# Substitutions in a minibinder against Cmr5

The target is the CRISPR type III-B/RAMP module-associated protein Cmr5, from Actinomycetes.

Target sequence: MDQAMALAAKDMLPEKIGKELRTRYRQLPVMLHTAGLAATYAFVLSKRDDSALGTAYRKVADGIRKHIGDRALIGGRTHWGDDFELLEALAQANRSDYMRASAEIFALATWLSRLAEARFRDANADSGTAAGEPQPSGEETT

Starting binder sequence: SEKLSEKEYLLLVFFYSVRVRSGLGLNDPFPKEEFPGFDEEEIKLYNSFVEEDFKKNPKDIFKNIEKRYEESKKS

The two are predicted to dock like this:
């Protein structure tokens, strides 16, 4: 279970993680806890754009939707082709499905945050100047 | 009523949930420390949402958000 979750989280990460992205990944588990799964998914969808930060949020949104489908967490359905369809399904899900999906997405986001932190620290340890990068993490080109 | 972009709709869904789950008062500012990463325009949207929906039209707030967005898609 933990290995599968870690691999799924790894697929959701960009290759380079600056300070801004590190902060944003650290906030996802907090947001899931305080605002809930459906609201957090809406937030992530709202932040998608063509910037590096927006592209990272697109990967998060896609990863959440993929995991929910792969695990058939909502209504037993294994494929979600539309973000808004999934958002509506989360809002209408029975309590059992919603609680299970929330637990799995929280675990996924926790792994995502841990892996992002490790990748950020590895970049900083190598250069000693990564903390002084001139650009915010949202401008990564990977 | 004002038209809602897709992004604005998604933000209002999030803002609604934050207010309901956190029990924020009508005069409490958006909790930026818990939810960083919102620019001035997004905070303005939050403040307008509180004024127009929570203060003035407190019944069926979520339905009103959905209705506004569905109407915006028709044009």
């Amino acid at each position: 279970m933990d290995q599968a979750m870690a691999l799924a989280a790894k697929d959701m990460l960009p290759e380079k993680i600056g300070k801004e992205l590190r902060t944003r990944y650290r906030q996802l588990p907090v947001m899931l806890h305080t605002a809930g799964l459906a609201a957090t998914y809406a937030f992530v969808l709202s932040k998608r754009d063509d910037s590096a930060l927006g592209t990272a949020y697109r990967k998060v949104a896609d990863g959440i939707r993929k995991h929910i489908g792969d695990r058939a967490l909502i209504g037993g359905r294994t494929h979600w082709g539309d973000d808004f369809e999934l958002l509506e399904a989360l809002a209408q899900a029975n309590r059992s499905d919603y609680m299970r999906a929330s637990a799995e997405i929280f675990a996924l986001a926790t792994w995502l945050s841990r892996l992002a932190e490790a990748r950020f620290r590895d970049a900083n340890a190598d250069s000693g100047t990564a903390a002084g990068e001139p650009q915010p993490s949202g401008e990564e080109t990977t | 009523s004002e038209k809602l972009s897709e992004k604005e709709y998604l933000l209002l869904v999030f803002f609604y949930s934050v207010r309901v789950r956190s029990g924020l008062g009508l005069n409490d500012p958006f909790p930026k420390e818990e939810f960083p990463g919102f620019d001035e325009e997004e905070i303005k949207l939050y403040n307008s949402f509180v004024e127009e929906d929570f203060k003035k039209n407190p019944k069926d707030i979520f339905k009103n958000i959905e209705k506004r967005y569905e109407e915006s898609k028709k044009s």

Every structure and binding change described here is computed rather than measured.

## Tyrosine in place of Phe62

Is tyrosine in place of the binder's Phe62 an upgrade?

Result: No, a predicted downgrade. Neither ring holds a steady contact with the target from this site in helix 3, so the contacts do not explain the loss. The starting design remains the incumbent, the best so far.

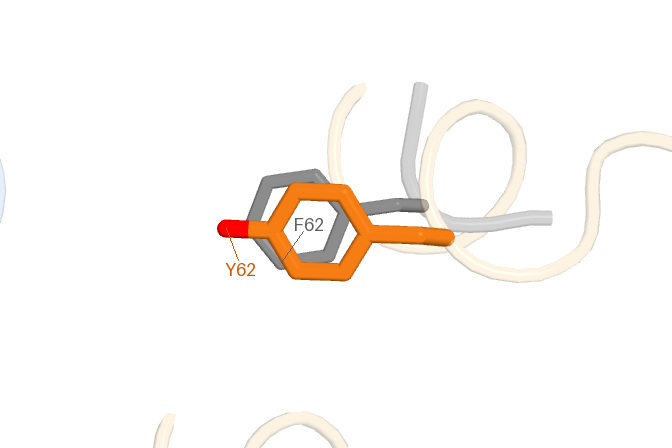
Tyrosine (orange) in place of Phe62 (gray), with no target residue near enough to draw in the blue used for the target. Dashes in these pictures mark polar contacts in a single prediction; the description keeps to bonds found in a majority of the models.

## Isoleucine in place of Leu10 and Phe38

Is a candidate with isoleucine in place of both Leu10 and Phe38 better, worse or the same at binding?

Result: Much worse, by prediction. In the incumbent, Leu10 of helix 1 nestles among the target's Ala42, Leu45, Ser46 and Phe84, while the loop residue Phe38 meets the target's Phe43. The candidate cannot be placed reliably. Isoleucine branches near the backbone and may fit either site poorly.

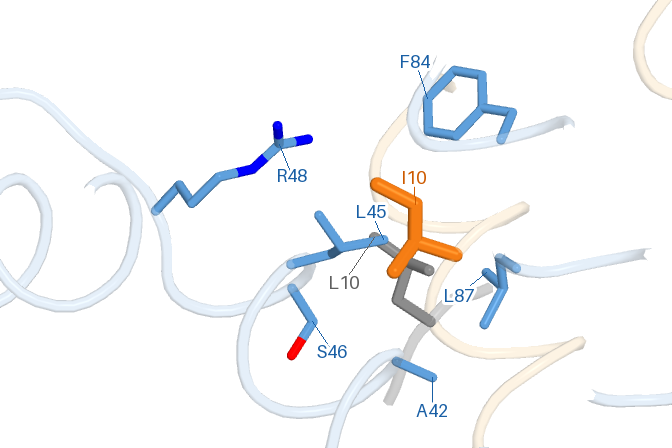
Isoleucine in place of Leu10, beside the target's Ala42, Leu45, Ser46 and Phe84.

## Aspartate in place of Tyr9

Would aspartate in place of the binder's Tyr9 change binding?

Result: Yes, it is predicted to be weaker. Tyr9 in helix 1 rests against the target's Phe84, and the short, charged aspartate probably makes a poor partner for that ring. The contact goes and the binder shifts, bringing its Phe14 against the target's Ala35.

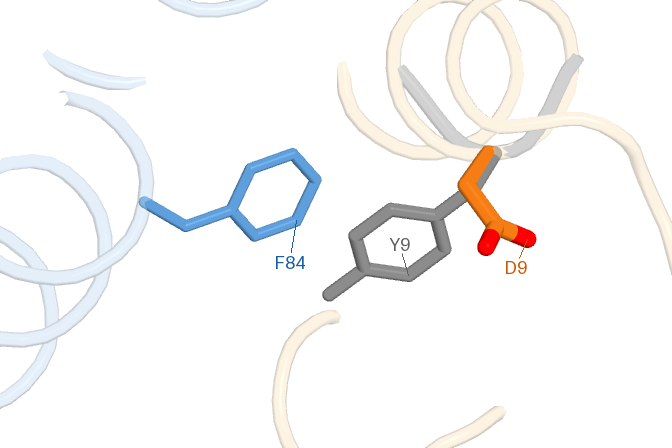
Aspartate in place of Tyr9, with the target's Phe84.

## Lysine in place of Glu34, threonine in place of Tyr69

How would binding shift with lysine in place of the binder's Glu34 and threonine in place of its Tyr69?

Result: It is expected to weaken sharply. The loop residue Glu34 only grazes the target's Thr34, whereas Tyr69 in helix 3 lies against the target's Phe84. No dependable arrangement emerges for the candidate. Losing the ring is a plausible cause, though the charge reversal could also matter.

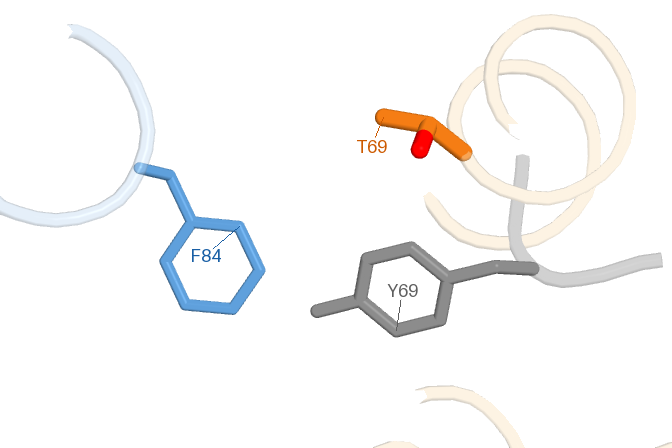
Threonine in place of Tyr69, overlaid on the incumbent's pose near the target's Phe84.

## Alanine in place of Arg19, leucine in place of Tyr69

How do alanine in place of the binder's Arg19 and leucine in place of its Tyr69 alter recognition?

Result: Predicted recognition worsens greatly. Arg19 in helix 1 has no lasting target contact, so suspicion again falls on the ring removed beside the target's Phe84. Hydrophobicity alone may not suffice there, but the docking is uncertain and neither substitution is tried alone.

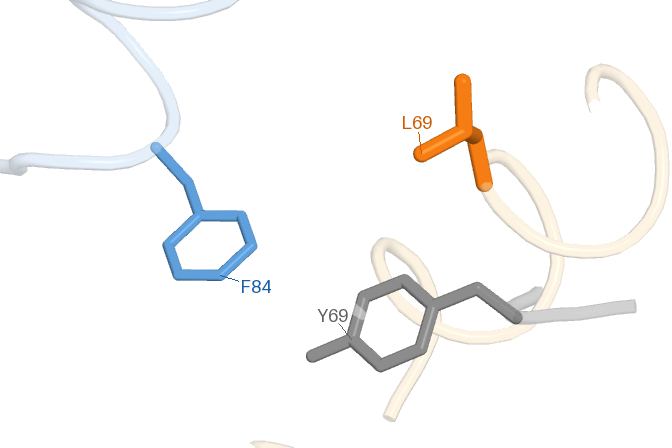
Leucine in place of Tyr69, overlaid on the incumbent's pose near the target's Phe84.

## Glutamate in place of Leu11, alanine in place of Phe14

Is glutamate in place of the binder's Leu11, with alanine in place of its Phe14, an upgrade?

Result: No, a large predicted downgrade. From helix 1, Leu11 touches the target's Ser46, and Phe14 covers the target's Met31, Ala39 and Phe43. The candidate finds no convincing position. Alanine probably leaves that greasy patch unfilled, and glutamate adds a charge beside it.

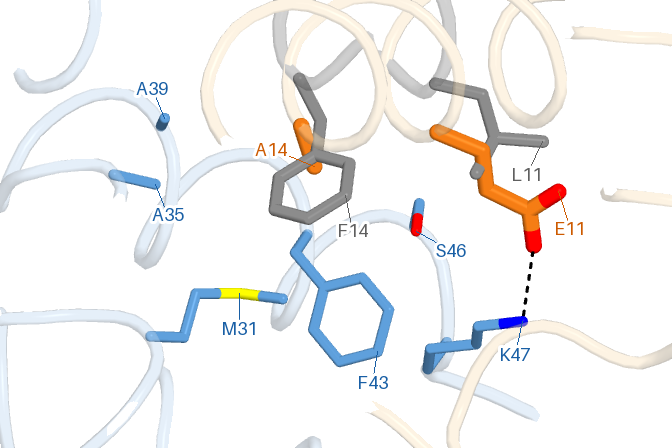
Glutamate in place of Leu11 and alanine in place of Phe14, near the target's Met31, Ala39, Phe43 and Ser46.

## Histidine in place of Leu11, asparagine in place of Phe14

With histidine in place of Leu11 and asparagine in place of Phe14, is the binder better, worse or the same?

Result: Far worse in the prediction. Its placement is again unresolved. Both side chains are more polar than those they replace, and burying them against the target's Ala39, Phe43 and Ser46 probably costs more than it returns.

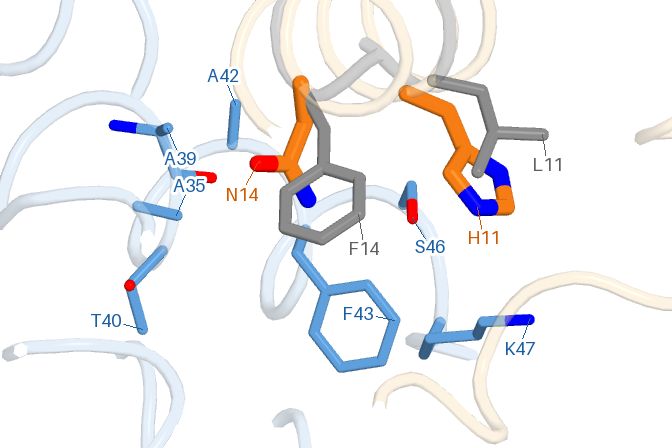
Histidine in place of Leu11 and asparagine in place of Phe14, overlaid on the incumbent's pose by the target's Ala39, Phe43 and Ser46.

## Leucine in place of Phe38, tryptophan in place of Tyr69

Would leucine in place of the binder's Phe38 and tryptophan in place of its Tyr69 change binding?

Result: Yes, it is predicted to be stronger. Leu38 keeps the contact with the target's Phe43, and Trp69 keeps the one with the target's Phe84. With the partners unchanged, the gain may come from a better fit, perhaps of the broader indole ring, though either substitution could be responsible. Both enter the incumbent.

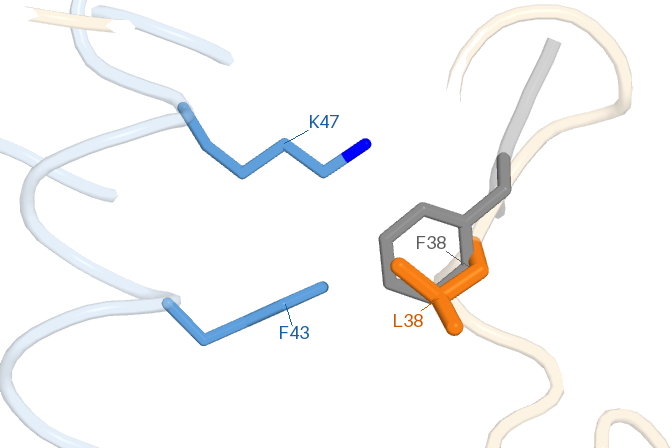
Leucine in place of Phe38, beside the target's Phe43 and Lys47.

## Phenylalanine in place of Arg21, isoleucine in place of Val50

How would binding shift with phenylalanine in place of the binder's Arg21 and isoleucine in place of its Val50?

Result: It would likely weaken. Arg21 in helix 1 hydrogen-bonds to the backbone of the target's His33 and Thr34. Phenylalanine lies against the target's Thr34, Ala35 and Gly36 but cannot make those bonds, which may explain the loss. Position 50 in helix 2 has no steady target contact either way, while the binder's Glu70 nears the target's like-charged Glu88.

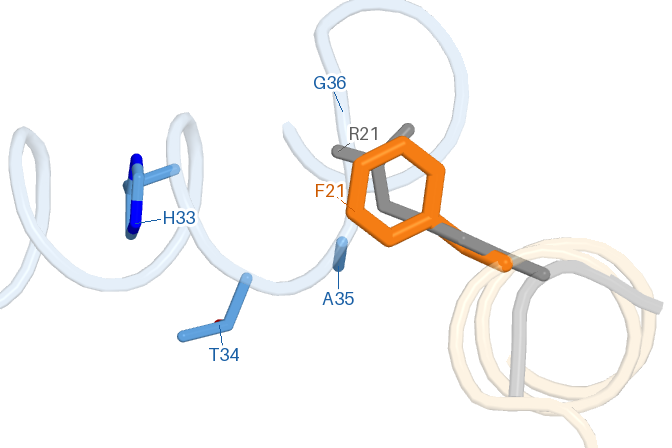
Phenylalanine in place of Arg21, with the target's His33 through Gly36.

## Lysine in place of Phe14, arginine in place of Glu42

How do lysine in place of the binder's Phe14 and arginine in place of its Glu42 alter recognition?

Result: Modelled recognition worsens severely. Phe14 sits on the target's Ala39 and Phe43, and Glu42 in helix 2 forms a salt bridge with the target's Lys47. The candidate has no trustworthy docking. Lysine would put charge on a hydrophobic surface and arginine would turn attraction into repulsion, so either could be costly.

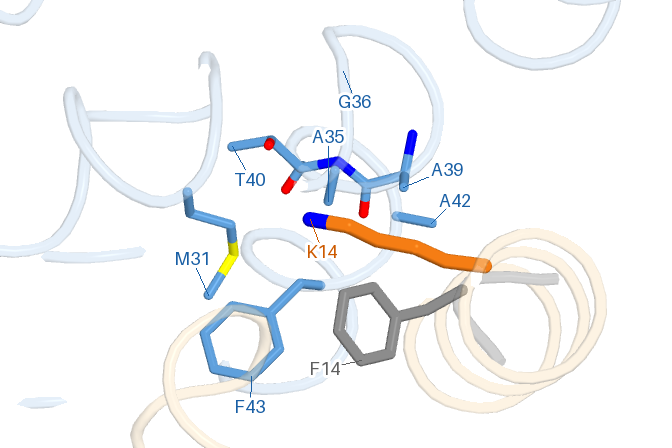
Lysine in place of Phe14, overlaid on the incumbent's pose near the target's Met31, Ala39 and Phe43.

## Glutamine in place of Val18

Is glutamine in place of the binder's Val18 an upgrade?

Result: No, a steep predicted downgrade. Val18 in helix 1 just brushes the target's Ala35, and glutamine makes fuller contact with it. That alone does not explain the drop, though the longer, polar side chain may crowd the site or bury an unpaired amide.

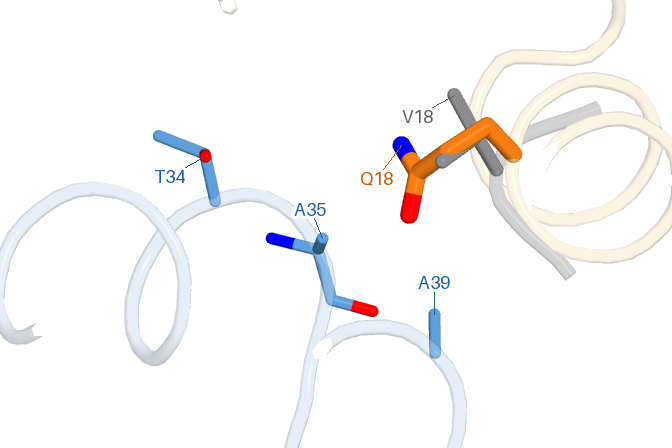
Glutamine in place of Val18, near the target's Thr34, Ala35 and Ala39.

## Histidine in place of Arg21, tyrosine in place of Phe35

With histidine in place of Arg21 and tyrosine in place of Phe35, is the binder better, worse or the same?

Result: Better, by prediction. His21 retains a hydrogen bond to the target's His33 backbone and lies against its Ala35 and Gly36. The binder's loop residue Tyr35 meets the target's Met31 and Ala35, as phenylalanine does.

Elsewhere, the binder's Val13, Ser17 and Phe62 gain contact with the target's Leu87, Ala38 and Ala91 respectively, while its Lys7, Pro36 and Trp69 lose contacts. Compact histidine may let the binder settle differently, but the credit cannot be divided. Both substitutions enter the incumbent.

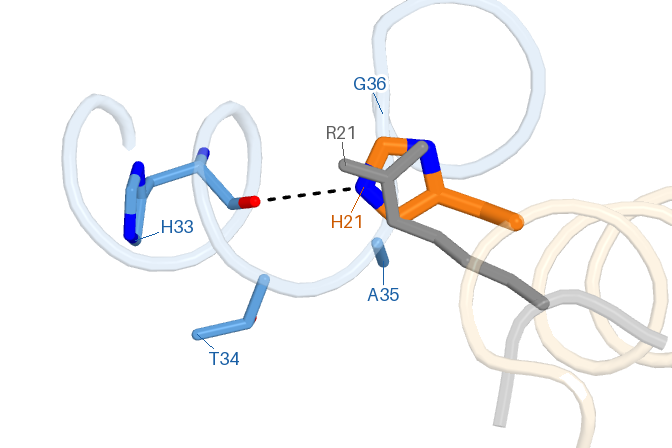
Histidine in place of Arg21, with the target's His33 through Gly36.

## Leucine in place of His21

Would leucine in place of the binder's His21 change binding?

Result: Yes, it is predicted to be much weaker. Leucine keeps the target's Ala35 but loses its Gly36 and the bond to its His33. The contacts just gained by the binder's Val13, Ser17 and Phe62 vanish, while those of Pro36 and Trp69 return. This lone substitution suggests that histidine's hydrogen bond and shape help seat the whole binder.

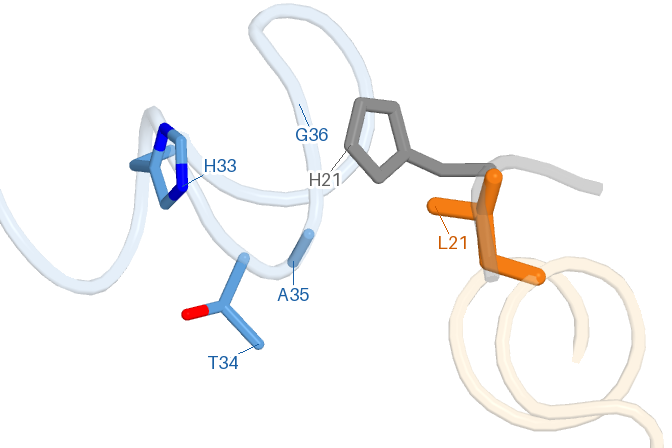
Leucine in place of His21, with the target's His33 through Gly36.

## Lysine in place of Tyr9, tyrosine in place of His21

How would binding shift with lysine in place of the binder's Tyr9 and tyrosine in place of its His21?

Result: It would probably weaken greatly. Lys9, like aspartate before it, loses the target's Phe84. Tyr21 touches the target's Thr34 and Ala35 without bonding to its His33, perhaps because the hydroxyl reaches too far. The binder's Ser17, Phe62 and Glu66 also lose contacts, though Lys7 regains one. Both substitutions may contribute.

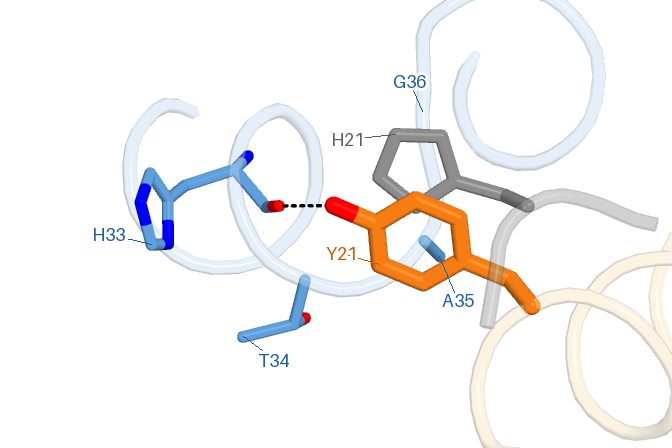
Tyrosine in place of His21, with the target's His33 through Gly36.

## Lysine in place of Glu66

How does lysine in place of the binder's Glu66 alter recognition?

Result: Predicted recognition is essentially unchanged. Glu66 in helix 3 sits against the target's like-charged Glu88, and lysine turns that pairing into a salt bridge. Water may screen these charges enough that the swap matters little. The incumbent keeps Glu66.

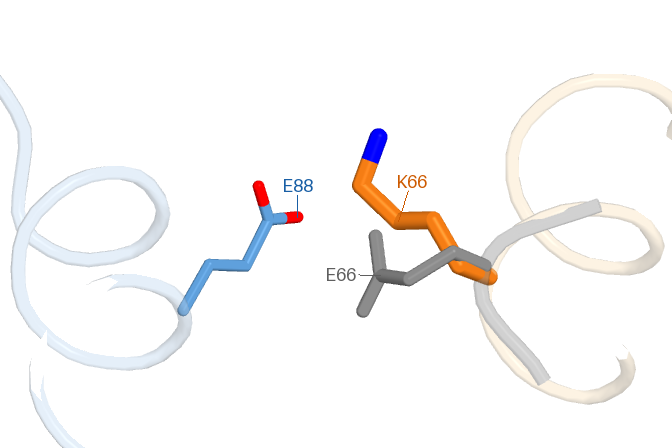
Lysine in place of Glu66, beside the target's Glu88.

## Methionine in place of Ser17

Is methionine in place of the binder's Ser17 an upgrade?

Result: Yes, a predicted upgrade. Ser17 in helix 1 touches the target's Ala38 and Ala39. Methionine keeps both and reaches the target's Ala91, while the binder's Trp69 returns to the target's Phe84. The flexible, nonpolar side chain probably fills space left by the small alanines. Met17 enters the incumbent.

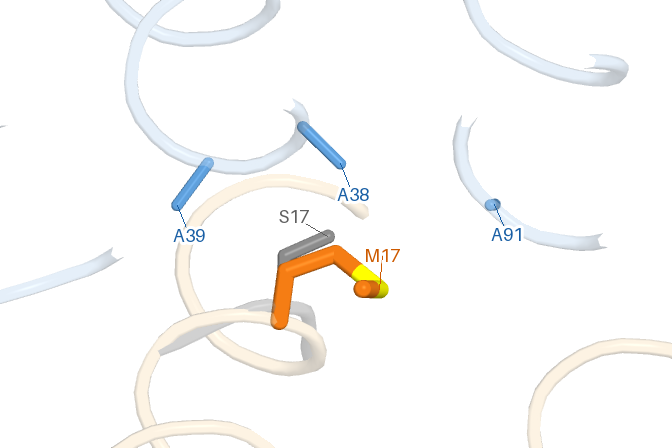
Methionine in place of Ser17, among the target's Ala38, Ala39 and Ala91.

## Phenylalanine in place of Leu10, glycine in place of Ser72

With phenylalanine in place of Leu10 and glycine in place of Ser72, is the binder better, worse or the same?

Result: Much worse in the prediction. Phe10 keeps the target's Leu45, Ser46 and Phe84 and adds its Leu87, and the binder's Lys7 gains a salt bridge to the target's Asp49. However, the binder's His21 loses its bond to the target's His33, and its Phe62 leaves the target's Ala91. The larger ring may lever the binder aside. Position 72 has no steady target contact, but glycine could loosen helix 3.

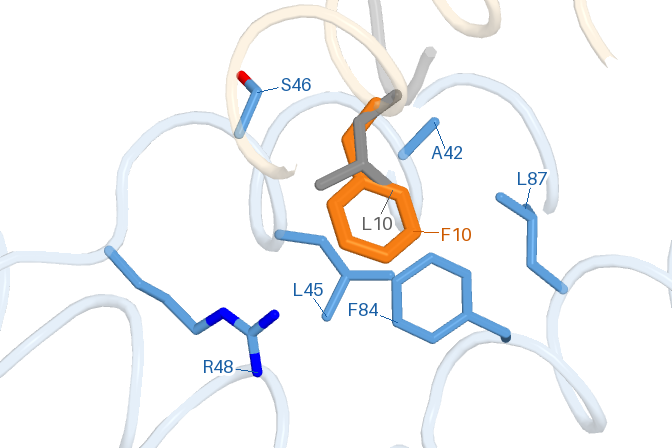
Phenylalanine in place of Leu10, near the target's Leu45, Ser46, Phe84 and Leu87.

## What the predictions favor

The best design carries Met17, His21, Tyr35, Leu38 and Trp69. It has a confidently modelled interface and is predicted to bind far better than the start.

Final binder sequence: SEKLSEKEYLLLVFFYMVRVHSGLGLNDPFPKEEYPGLDEEEIKLYNSFVEEDFKKNPKDIFKNIEKRWEESKKS

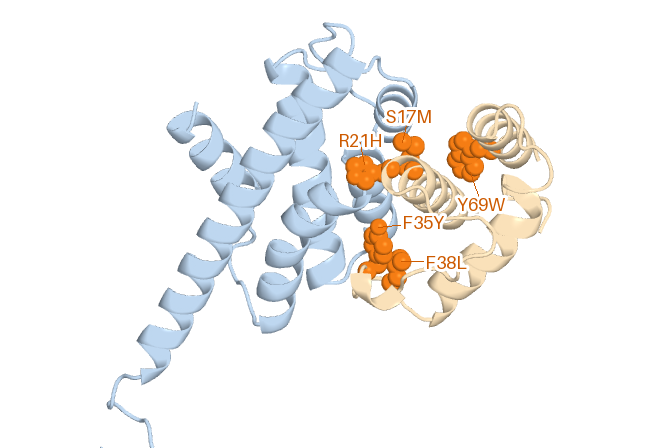
The final complex, with the target pale blue, the binder pale orange and the side chains that differ from the start as orange spheres.

The predictions favor close hydrophobic packing along helix 1. The binder's Leu10 and Leu11 meet the target around its Ser46, Phe14 covers the target's Ala39 and Phe43, and Met17 reaches among its alanines. The target's Phe84 appears to prefer aromatic partners at binder positions 9 and 69, and the binder's Tyr35 and Leu38 cover the target's Met31 and Phe43 respectively.

The favored designs also keep a hydrogen-bonding side chain at binder position 21, histidine in the best, facing the target's His33 backbone, and an acid at binder position 42 facing the target's Lys47.

The predictions discourage small or polar replacements for the binder's Phe14, charge at position 9, glutamine at 18 and side chains at 21 that forgo the backbone bond. Reshaping Leu10 also looks risky, though it is only tried alongside other substitutions. An added contact or salt bridge does not by itself promise stronger predicted binding.